Engineer: The target is the GlcG protein of a Dehalococcoidia bacterium, possibly just one domain of it: MIEQQTLGLAEAEKAVTAMTEEASKGGRPMSMAVVDAWGNLISFARMNGASPLTARMAINKAYTAASFGIDTRNVNQWFKDAGKDVAWYDDHRLTVIHGGVAIRTKEGTLVGAIGTSGRHEDEDEALALVGKKALEDDI

The starting binder is a nanobody: EVQLVESGGGLVQAGGSLRLFCAASGFTVSSYNMAWLRQAPGKRREWVALINPYGMIEYADSVKDRFTISRDNAKNTVSLQMNSLKPEDTAIYFCARTEVGGPPLWGQGTQVTVSS

Modelled complex:
Amino acid sequence: MIEQQTLGLAEAEKAVTAMTEEASKGGRPMSMAVVDAWGNLISFARMNGASPLTARMAINKAYTAASFGIDTRNVNQWFKDAGKDVAWYDDHRLTVIHGGVAIRTKEGTLVGAIGTSGRHEDEDEALALVGKKALEDDI
Amino acid sequence: EVQLVESGGGLVQAGGSLRLFCAASGFTVSSYNMAWLRQAPGKRREWVALINPYGMIEYADSVKDRFTISRDNAKNTVSLQMNSLKPEDTAIYFCARTEVGGPPLWGQGTQVTVSS
Repeated sequence: MIEQQTLGLAEAEKAVTAMTEEASKGGRPMSMAVVDAWGNLISFARMNGASPLTARMAINKAYTAASFGIDTRNVNQWFKDAGKDVAWYDDHRLTVIHGGVAIRTKEGTLVGAIGTSGRHEDEDEALALVGKKALEDDI
Repeated sequence: EVQLVESGGGLVQAGGSLRLFCAASGFTVSSYNMAWLRQAPGKRREWVALINPYGMIEYADSVKDRFTISRDNAKNTVSLQMNSLKPEDTAIYFCARTEVGGPPLWGQGTQVTVSS
């Protein structure tokens, strides 16, 4: 029998609200996802006008960051450096595009992840970091 | 049986460098998430660097580009190279084995003191 600390609904909604407020200041509409410690979706928002592809990509980036416990930027760099292909993991939900951010407690416990999509991958990551920042007092 | 022993702490001038070592026994470091954490006086223990079983690495923003975590599988050790040290880096540094579904396992820690 094991216990696992994870993000709950309250934390997930707090992050989505912060990201929605930030993204609403301008630019292309986006999708945002928050997953628990196992990569399961807790909360999701798609801004009006964000394409259906952004929804899947936001969820997949969050899933990937939770699965490795590593931001997708650094997962991508590792696959490049190792000469390995993420497709070899035979999980089509895995994506190494920037915009997935792992969420850890101050003690380093992985509790979930955030994923965003709809702009350039560095802008997607910046928005995910807004969501992470919104949780700093909760983790 | 399972133990983590940190070493390499000490007193160093600001701007200096120090290398910490973590010797593990009773398990294989490459099979677990391994981390360095620190606890400054009056503050909570916080993670600063981690390496997962694949060798993927993350750093806390406060130490990014100054600290480097590495793993030596042959010696069953994890190291932390700390460069450009600041007085704010003064803390007890802990090596930890972290895992999903359980509490972290910690060593006793090693003191790092950075003088101005």

How does it sit on the target?

Analyst: Every structure and outcome here is a computed prediction, with no binding measurement behind it. Numbering runs sequentially along each chain and follows no antibody scheme.

The binder's CDR2 lies against a mostly helical patch. Its N52 hydrogen-bonds to the backbone of target F68, Y54 rests against target F68, W78 and Y89, and M56 nestles among target F68, I70, V75 and W78. Binder E58 hydrogen-bonds to target N74 and the backbone of D71. At a second patch, binder L37, W47 and L50 meet the target's stretch from R104 to G108.

Engineer: What does the binder swap N52V do?

Analyst: N52 supplies the hydrogen bond to the target's F68 backbone. The swap is computed to be strongly unfavorable, and the variant has no reliable pose. Valine's side chain cannot make that bond, which may be the reason. The starting design remains the template, the best so far, on which each new swap is made.

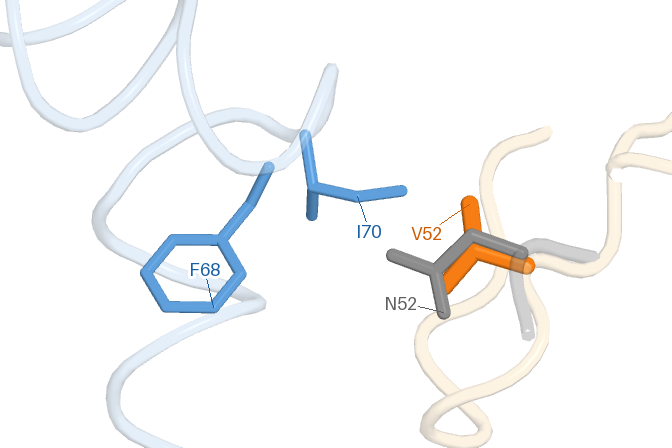
N52V laid onto the earlier design's pose, with the old side chain gray, the new one orange, and target F68 and I70 blue. Each close-up shows one of several predicted models, with close polar atoms joined by dashes; some don't hold up in repeat predictions, and the text doesn't count them.

Engineer: And L50P, in the same CDR?

Analyst: Binder L50 leans on target R104. This variant is a much poorer predicted binder. Proline still reaches R104, but binder E58 loses its hydrogen bond to target N74, while new contacts appear with target F79 and Q4. Proline restricts the backbone and lacks an amide hydrogen, so it may distort the base of CDR2.

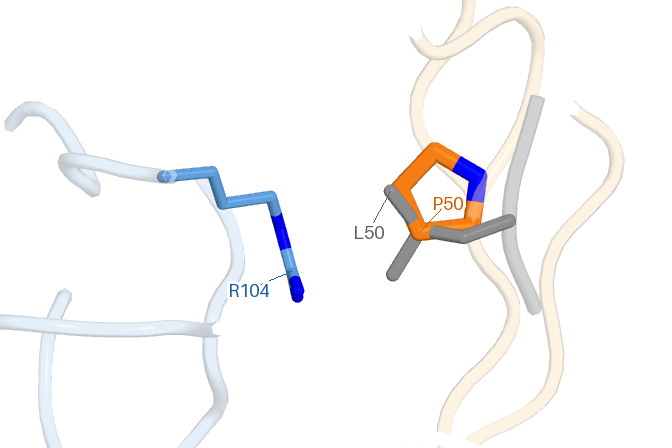
L50P beside target R104.

Engineer: What about V100T, in CDR3?

Analyst: Binder V100 only grazes target Q4 and W38. The calculation favors the swap, and this variant becomes the template. T100 settles against target A37, W38 and L110. Binder M56 also gains target F79, although Y54 stops resting on target W78. Threonine has nearly valine's shape but carries a hydroxyl, which may suit a partly exposed site among loops.

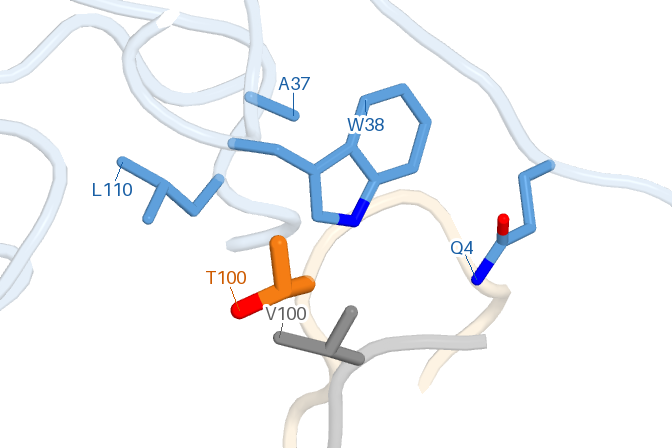
V100T with target Q4, A37, W38 and L110.

Engineer: Next door, how does G101A fare?

Analyst: Binder G101 forms backbone-to-backbone hydrogen bonds with target Q5 and L110. Alanine is computed to be unfavorable. Those bonds give way to a contact with target I2, and binder T100 loses target A37 and W38. Even a methyl group may be incompatible with the loop's close approach or its backbone shape.

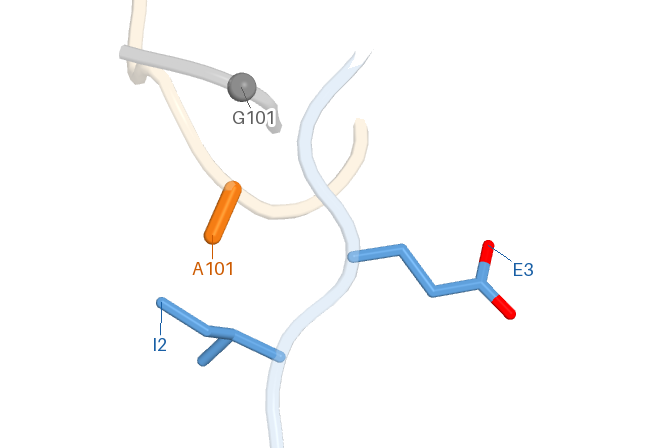
G101A near target I2 and E3, with the old binder laid onto the new pose.

Engineer: Further along CDR3, what comes of P103R?

Analyst: Binder P103 just brushes target T109. Predicted binding is about unchanged, so the template keeps proline. Arginine finds no lasting partner, which suggests that this side chain contributes little to the interface.

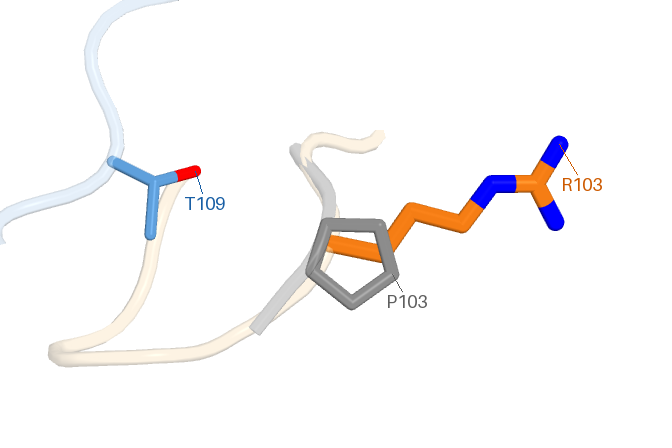
P103R beside target T109.

Engineer: And I57L, in CDR2?

Analyst: Binder I57 has only glancing contact with target I70 and N74. The calculation neither favors nor disfavors leucine, and it is not adopted. It skims the same residues, so moving the side chain's branch probably matters little here.

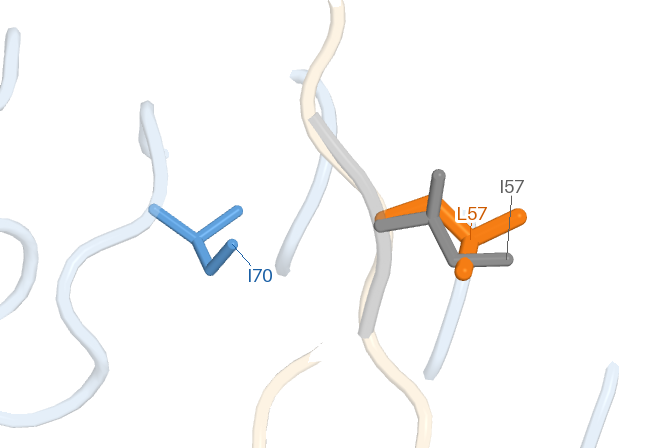
I57L near target I70.

Engineer: What happens with E58N?

Analyst: In CDR2, E58 hydrogen-bonds to target N74 and the D71 backbone, while holding its negative charge close to that of D71. The swap is computed to be roughly neutral, and E58 stays. Asparagine keeps both bonds, adds one to the D71 side chain and touches target I70. Preserving the bonds may be why it is tolerated, but the contacts don't explain why removing the like charge brings no gain.

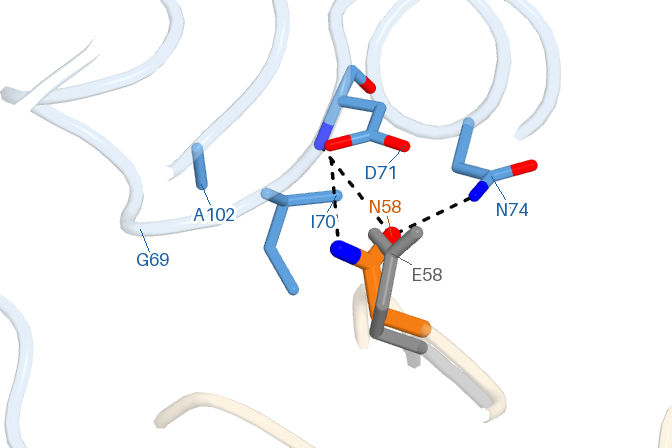
E58N among target G69, I70, D71, N74 and A102.

Engineer: How about N52D?

Analyst: The template's N52 still bonds to the backbone of target F68. Aspartate is heavily disfavored by the calculation, with no dependable pose to inspect. It is close to asparagine in shape, but is negatively charged and cannot donate a hydrogen bond. Together with valine, that suggests the amide's donor group matters.

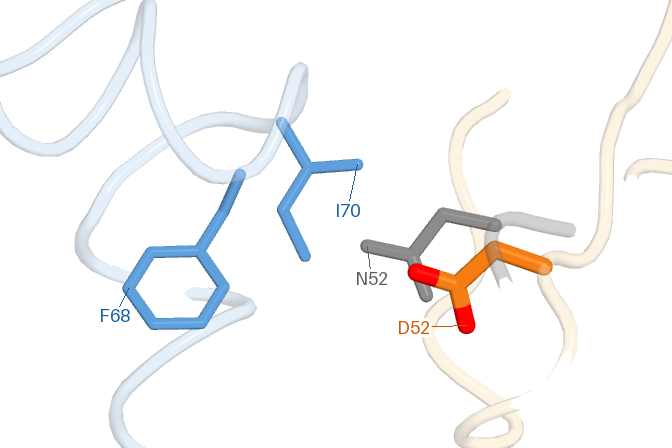
N52D with target F68 and I70.

Engineer: What does M56W do?

Analyst: M56 in CDR2 is surrounded by target F68, I70, V75, W78 and F79. Tryptophan makes a far poorer predicted binder, and the complex cannot be placed with confidence. A flexible methionine can adapt to this hydrophobic pocket, whereas a large, rigid ring system probably cannot fit.

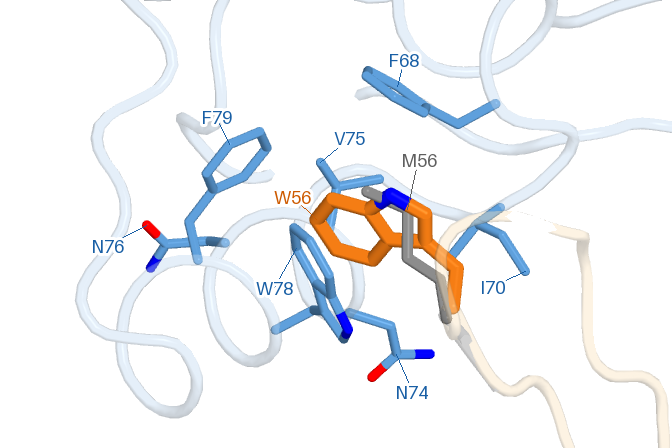
M56W laid onto the earlier design's pose, among target residues including F68, I70, V75, W78 and F79.

Engineer: And G101L, in CDR3?

Analyst: The binder's glycine pairs with the backbones of target Q5 and L110. This swap is computed to be strongly unfavorable. Leucine touches target I2 and Q4, but the backbone bonds vanish, as does binder T98's contact with target G108. Its bulk probably aggravates the problem seen with alanine.

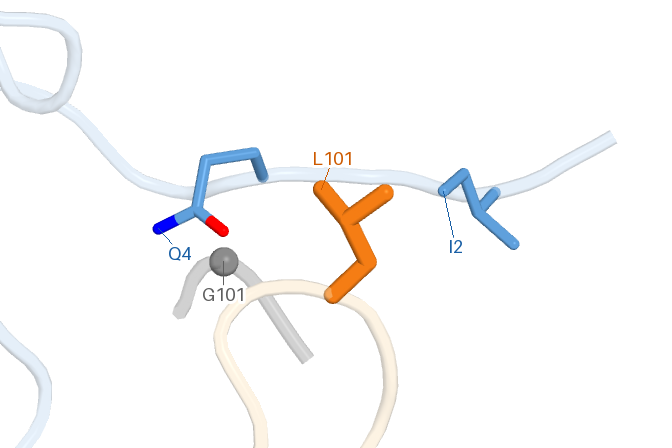
G101L near target I2 and Q4, with the old binder laid onto the new pose.

Engineer: What about G101S?

Analyst: It replaces the same glycine, bonded to target Q5 and L110, with a small polar residue. The variant is a poorer predicted binder. Serine trades those bonds for contact with target I2, and a new salt bridge from binder R44 to target E107 does not compensate. The trouble seems to be having a side chain at all, even a polar one.

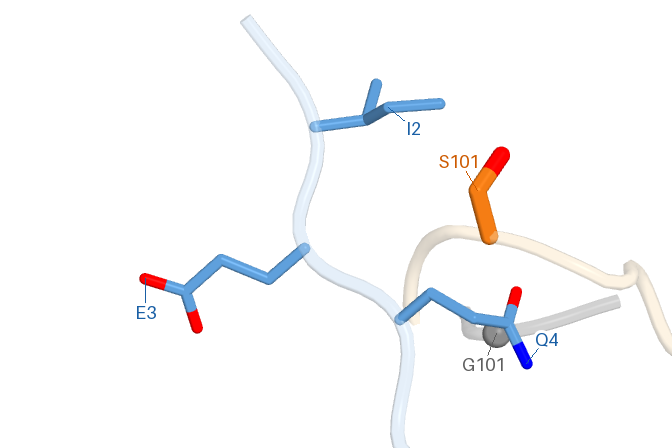
G101S near target I2, E3 and Q4, with the old binder laid onto the new pose.

Engineer: How does T98F compare with the template?

Analyst: T98 in CDR3 lies against target G108. The two designs come out about level in the calculation, so the template stands. Phenylalanine keeps that contact and binder R44 gains a salt bridge to target E107, but binder T100 loses target A37 and W38. The gains and losses may cancel.

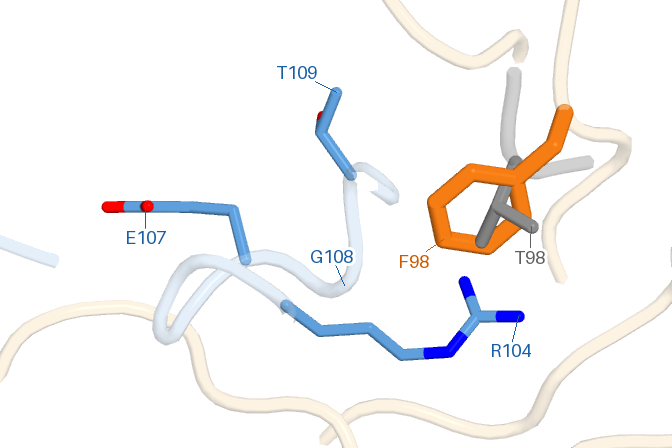
T98F with target R104, E107, G108 and T109.

Engineer: And G101N?

Analyst: Again the starting point is the binder glycine's backbone pairing with target Q5 and L110. The calculation disfavors asparagine. It meets target I2 instead, and binder T100 comes away from target A37 and W38. An amide side chain apparently cannot stand in for the lost backbone bonds.

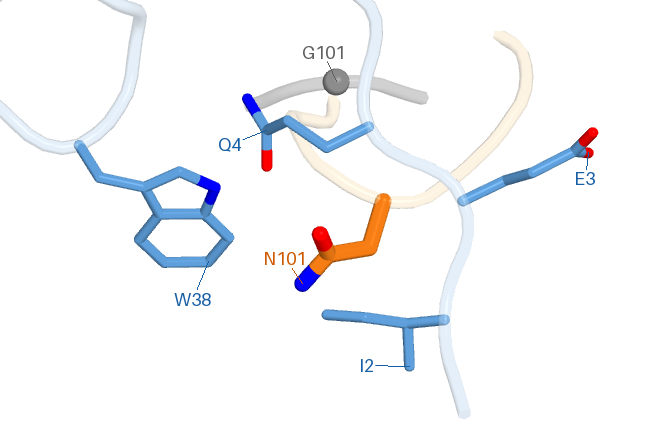
G101N near target I2, E3, Q4 and W38, with the old binder laid onto the new pose.

Engineer: E58R reverses a charge in CDR2. What follows?

Analyst: Binder E58 sits near the like-charged target D71, bonding to its backbone and to target N74. The arginine variant is a much poorer predicted binder. It forms a salt bridge with D71 and touches target I70, but gives up both original hydrogen bonds. Since asparagine kept them and was tolerated, those bonds probably count for more than complementary charge.

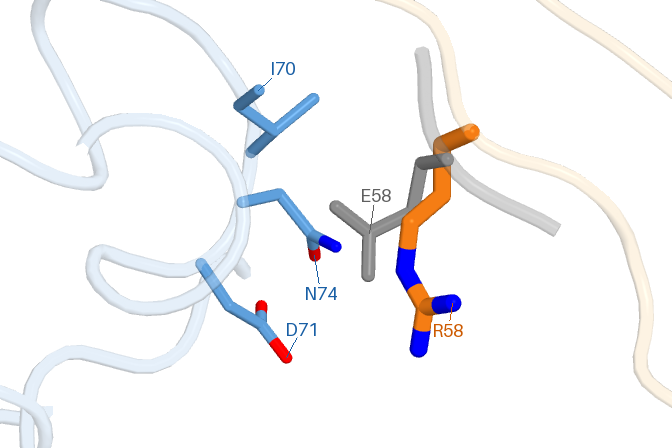
E58R with target I70, D71 and N74.

Engineer: What about N52M?

Analyst: This replaces the binder amide bonded to target F68's backbone. It is computed to be highly unfavorable, and no trustworthy pose emerges. Methionine, valine and aspartate differ in shape and charge, but all lack a side-chain hydrogen-bond donor, which is the likely common cause.

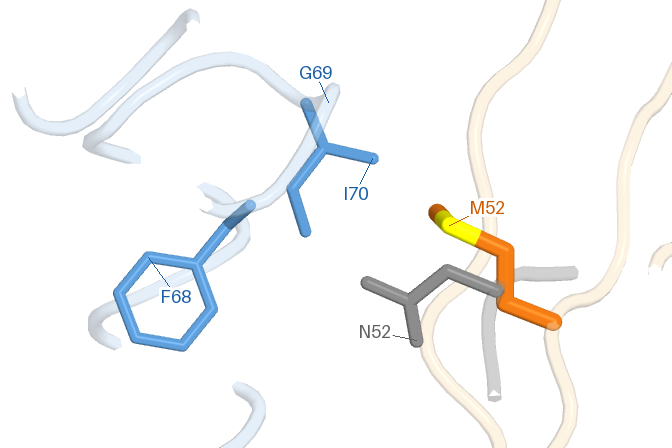
N52M beside target F68, G69 and I70.

Engineer: How does T98V fare?

Analyst: Binder T98 rests on target G108. Valine gives a better predicted binder, and this variant becomes the template, with V100T retained. V98 touches the same glycine, so the contacts alone don't explain the gain. Possibly a methyl in place of the hydroxyl is easier to bury there, without the bulk that phenylalanine brings.

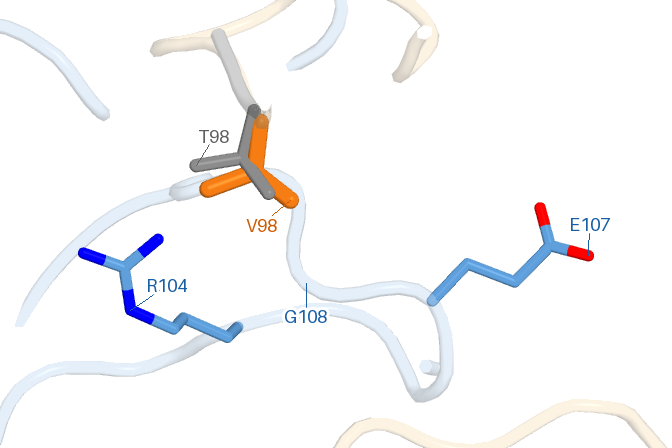
T98V with target R104, E107 and G108.

Engineer: On this template, what does I57L do?

Analyst: Binder I57 still sits at the fringe of target I70 and N74. The computed effect is negligible, and isoleucine stays. Leucine is just as loosely engaged, which again suggests a peripheral side chain.

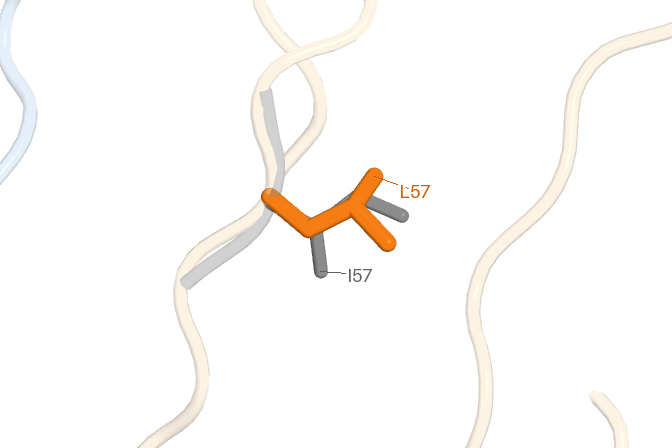
I57L, with no target residue close enough to be drawn.

Engineer: And P103R on this template?

Analyst: Binder P103 makes only faint contact with target T109. The calculation shows no real preference, and the swap is not kept. Arginine again has no stable partner. Binder E99 loses its backbone bond to target L110, and the contacts don't reveal why that has no evident cost.

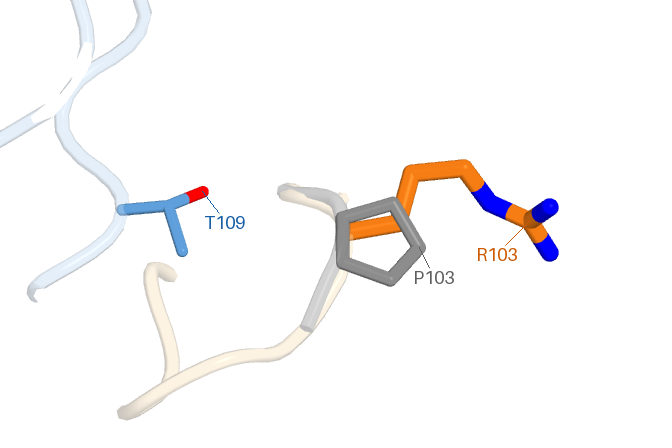
P103R near target T109.

Engineer: Which design comes out best overall?

Analyst: The one carrying V100T and T98V. It is a far better predicted binder than the starting design, and its interface is modelled with confidence. Its sequence is: EVQLVESGGGLVQAGGSLRLFCAASGFTVSSYNMAWLRQAPGKRREWVALINPYGMIEYADSVKDRFTISRDNAKNTVSLQMNSLKPEDTAIYFCARVETGGPPLWGQGTQVTVSS

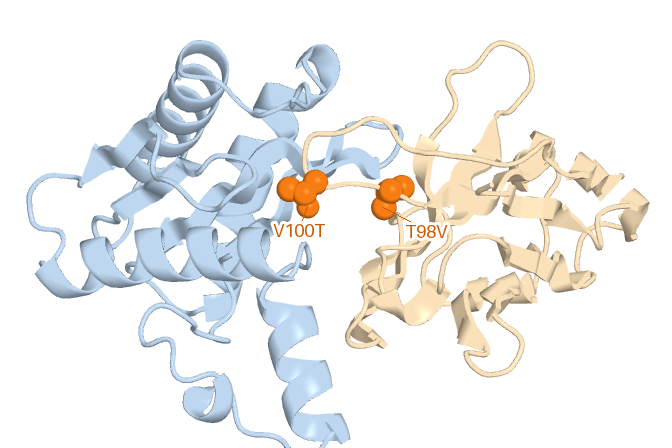
The whole final complex, with the target pale blue, the binder pale orange, and the changed side chains V98 and T100 as orange spheres.

Engineer: So what does this target want from a binder?

Analyst: At the helical patch, the predictions favor a precisely fitted CDR2. That means asparagine at binder position 52 to bond with target F68's backbone, a flexible hydrophobic methionine at 56, and glutamate or asparagine at 58 to bond with target D71 and N74. Binder Y54 adds aromatic contacts and framework W47 pairs with target K106's backbone, though no swap tests either. Leucine at binder position 50 covers target R104.

In CDR3, they favor compact, branched side chains: valine at 98 against target G108, and threonine at 100 against target A37, W38 and L110. Glycine at 101 keeps the backbone pairing with target Q5 and L110. Binder positions 57 and 103 appear indifferent to the swaps tried.

The predictions argue against proline at binder position 50, losing the donor at 52, tryptophan at 56, arginine at 58 and adding a side chain at 101. On this surface, they favor preserving hydrogen bonds to the target's backbone at binder positions 52, 58 and 101 over trading them for extra bulk or a salt bridge.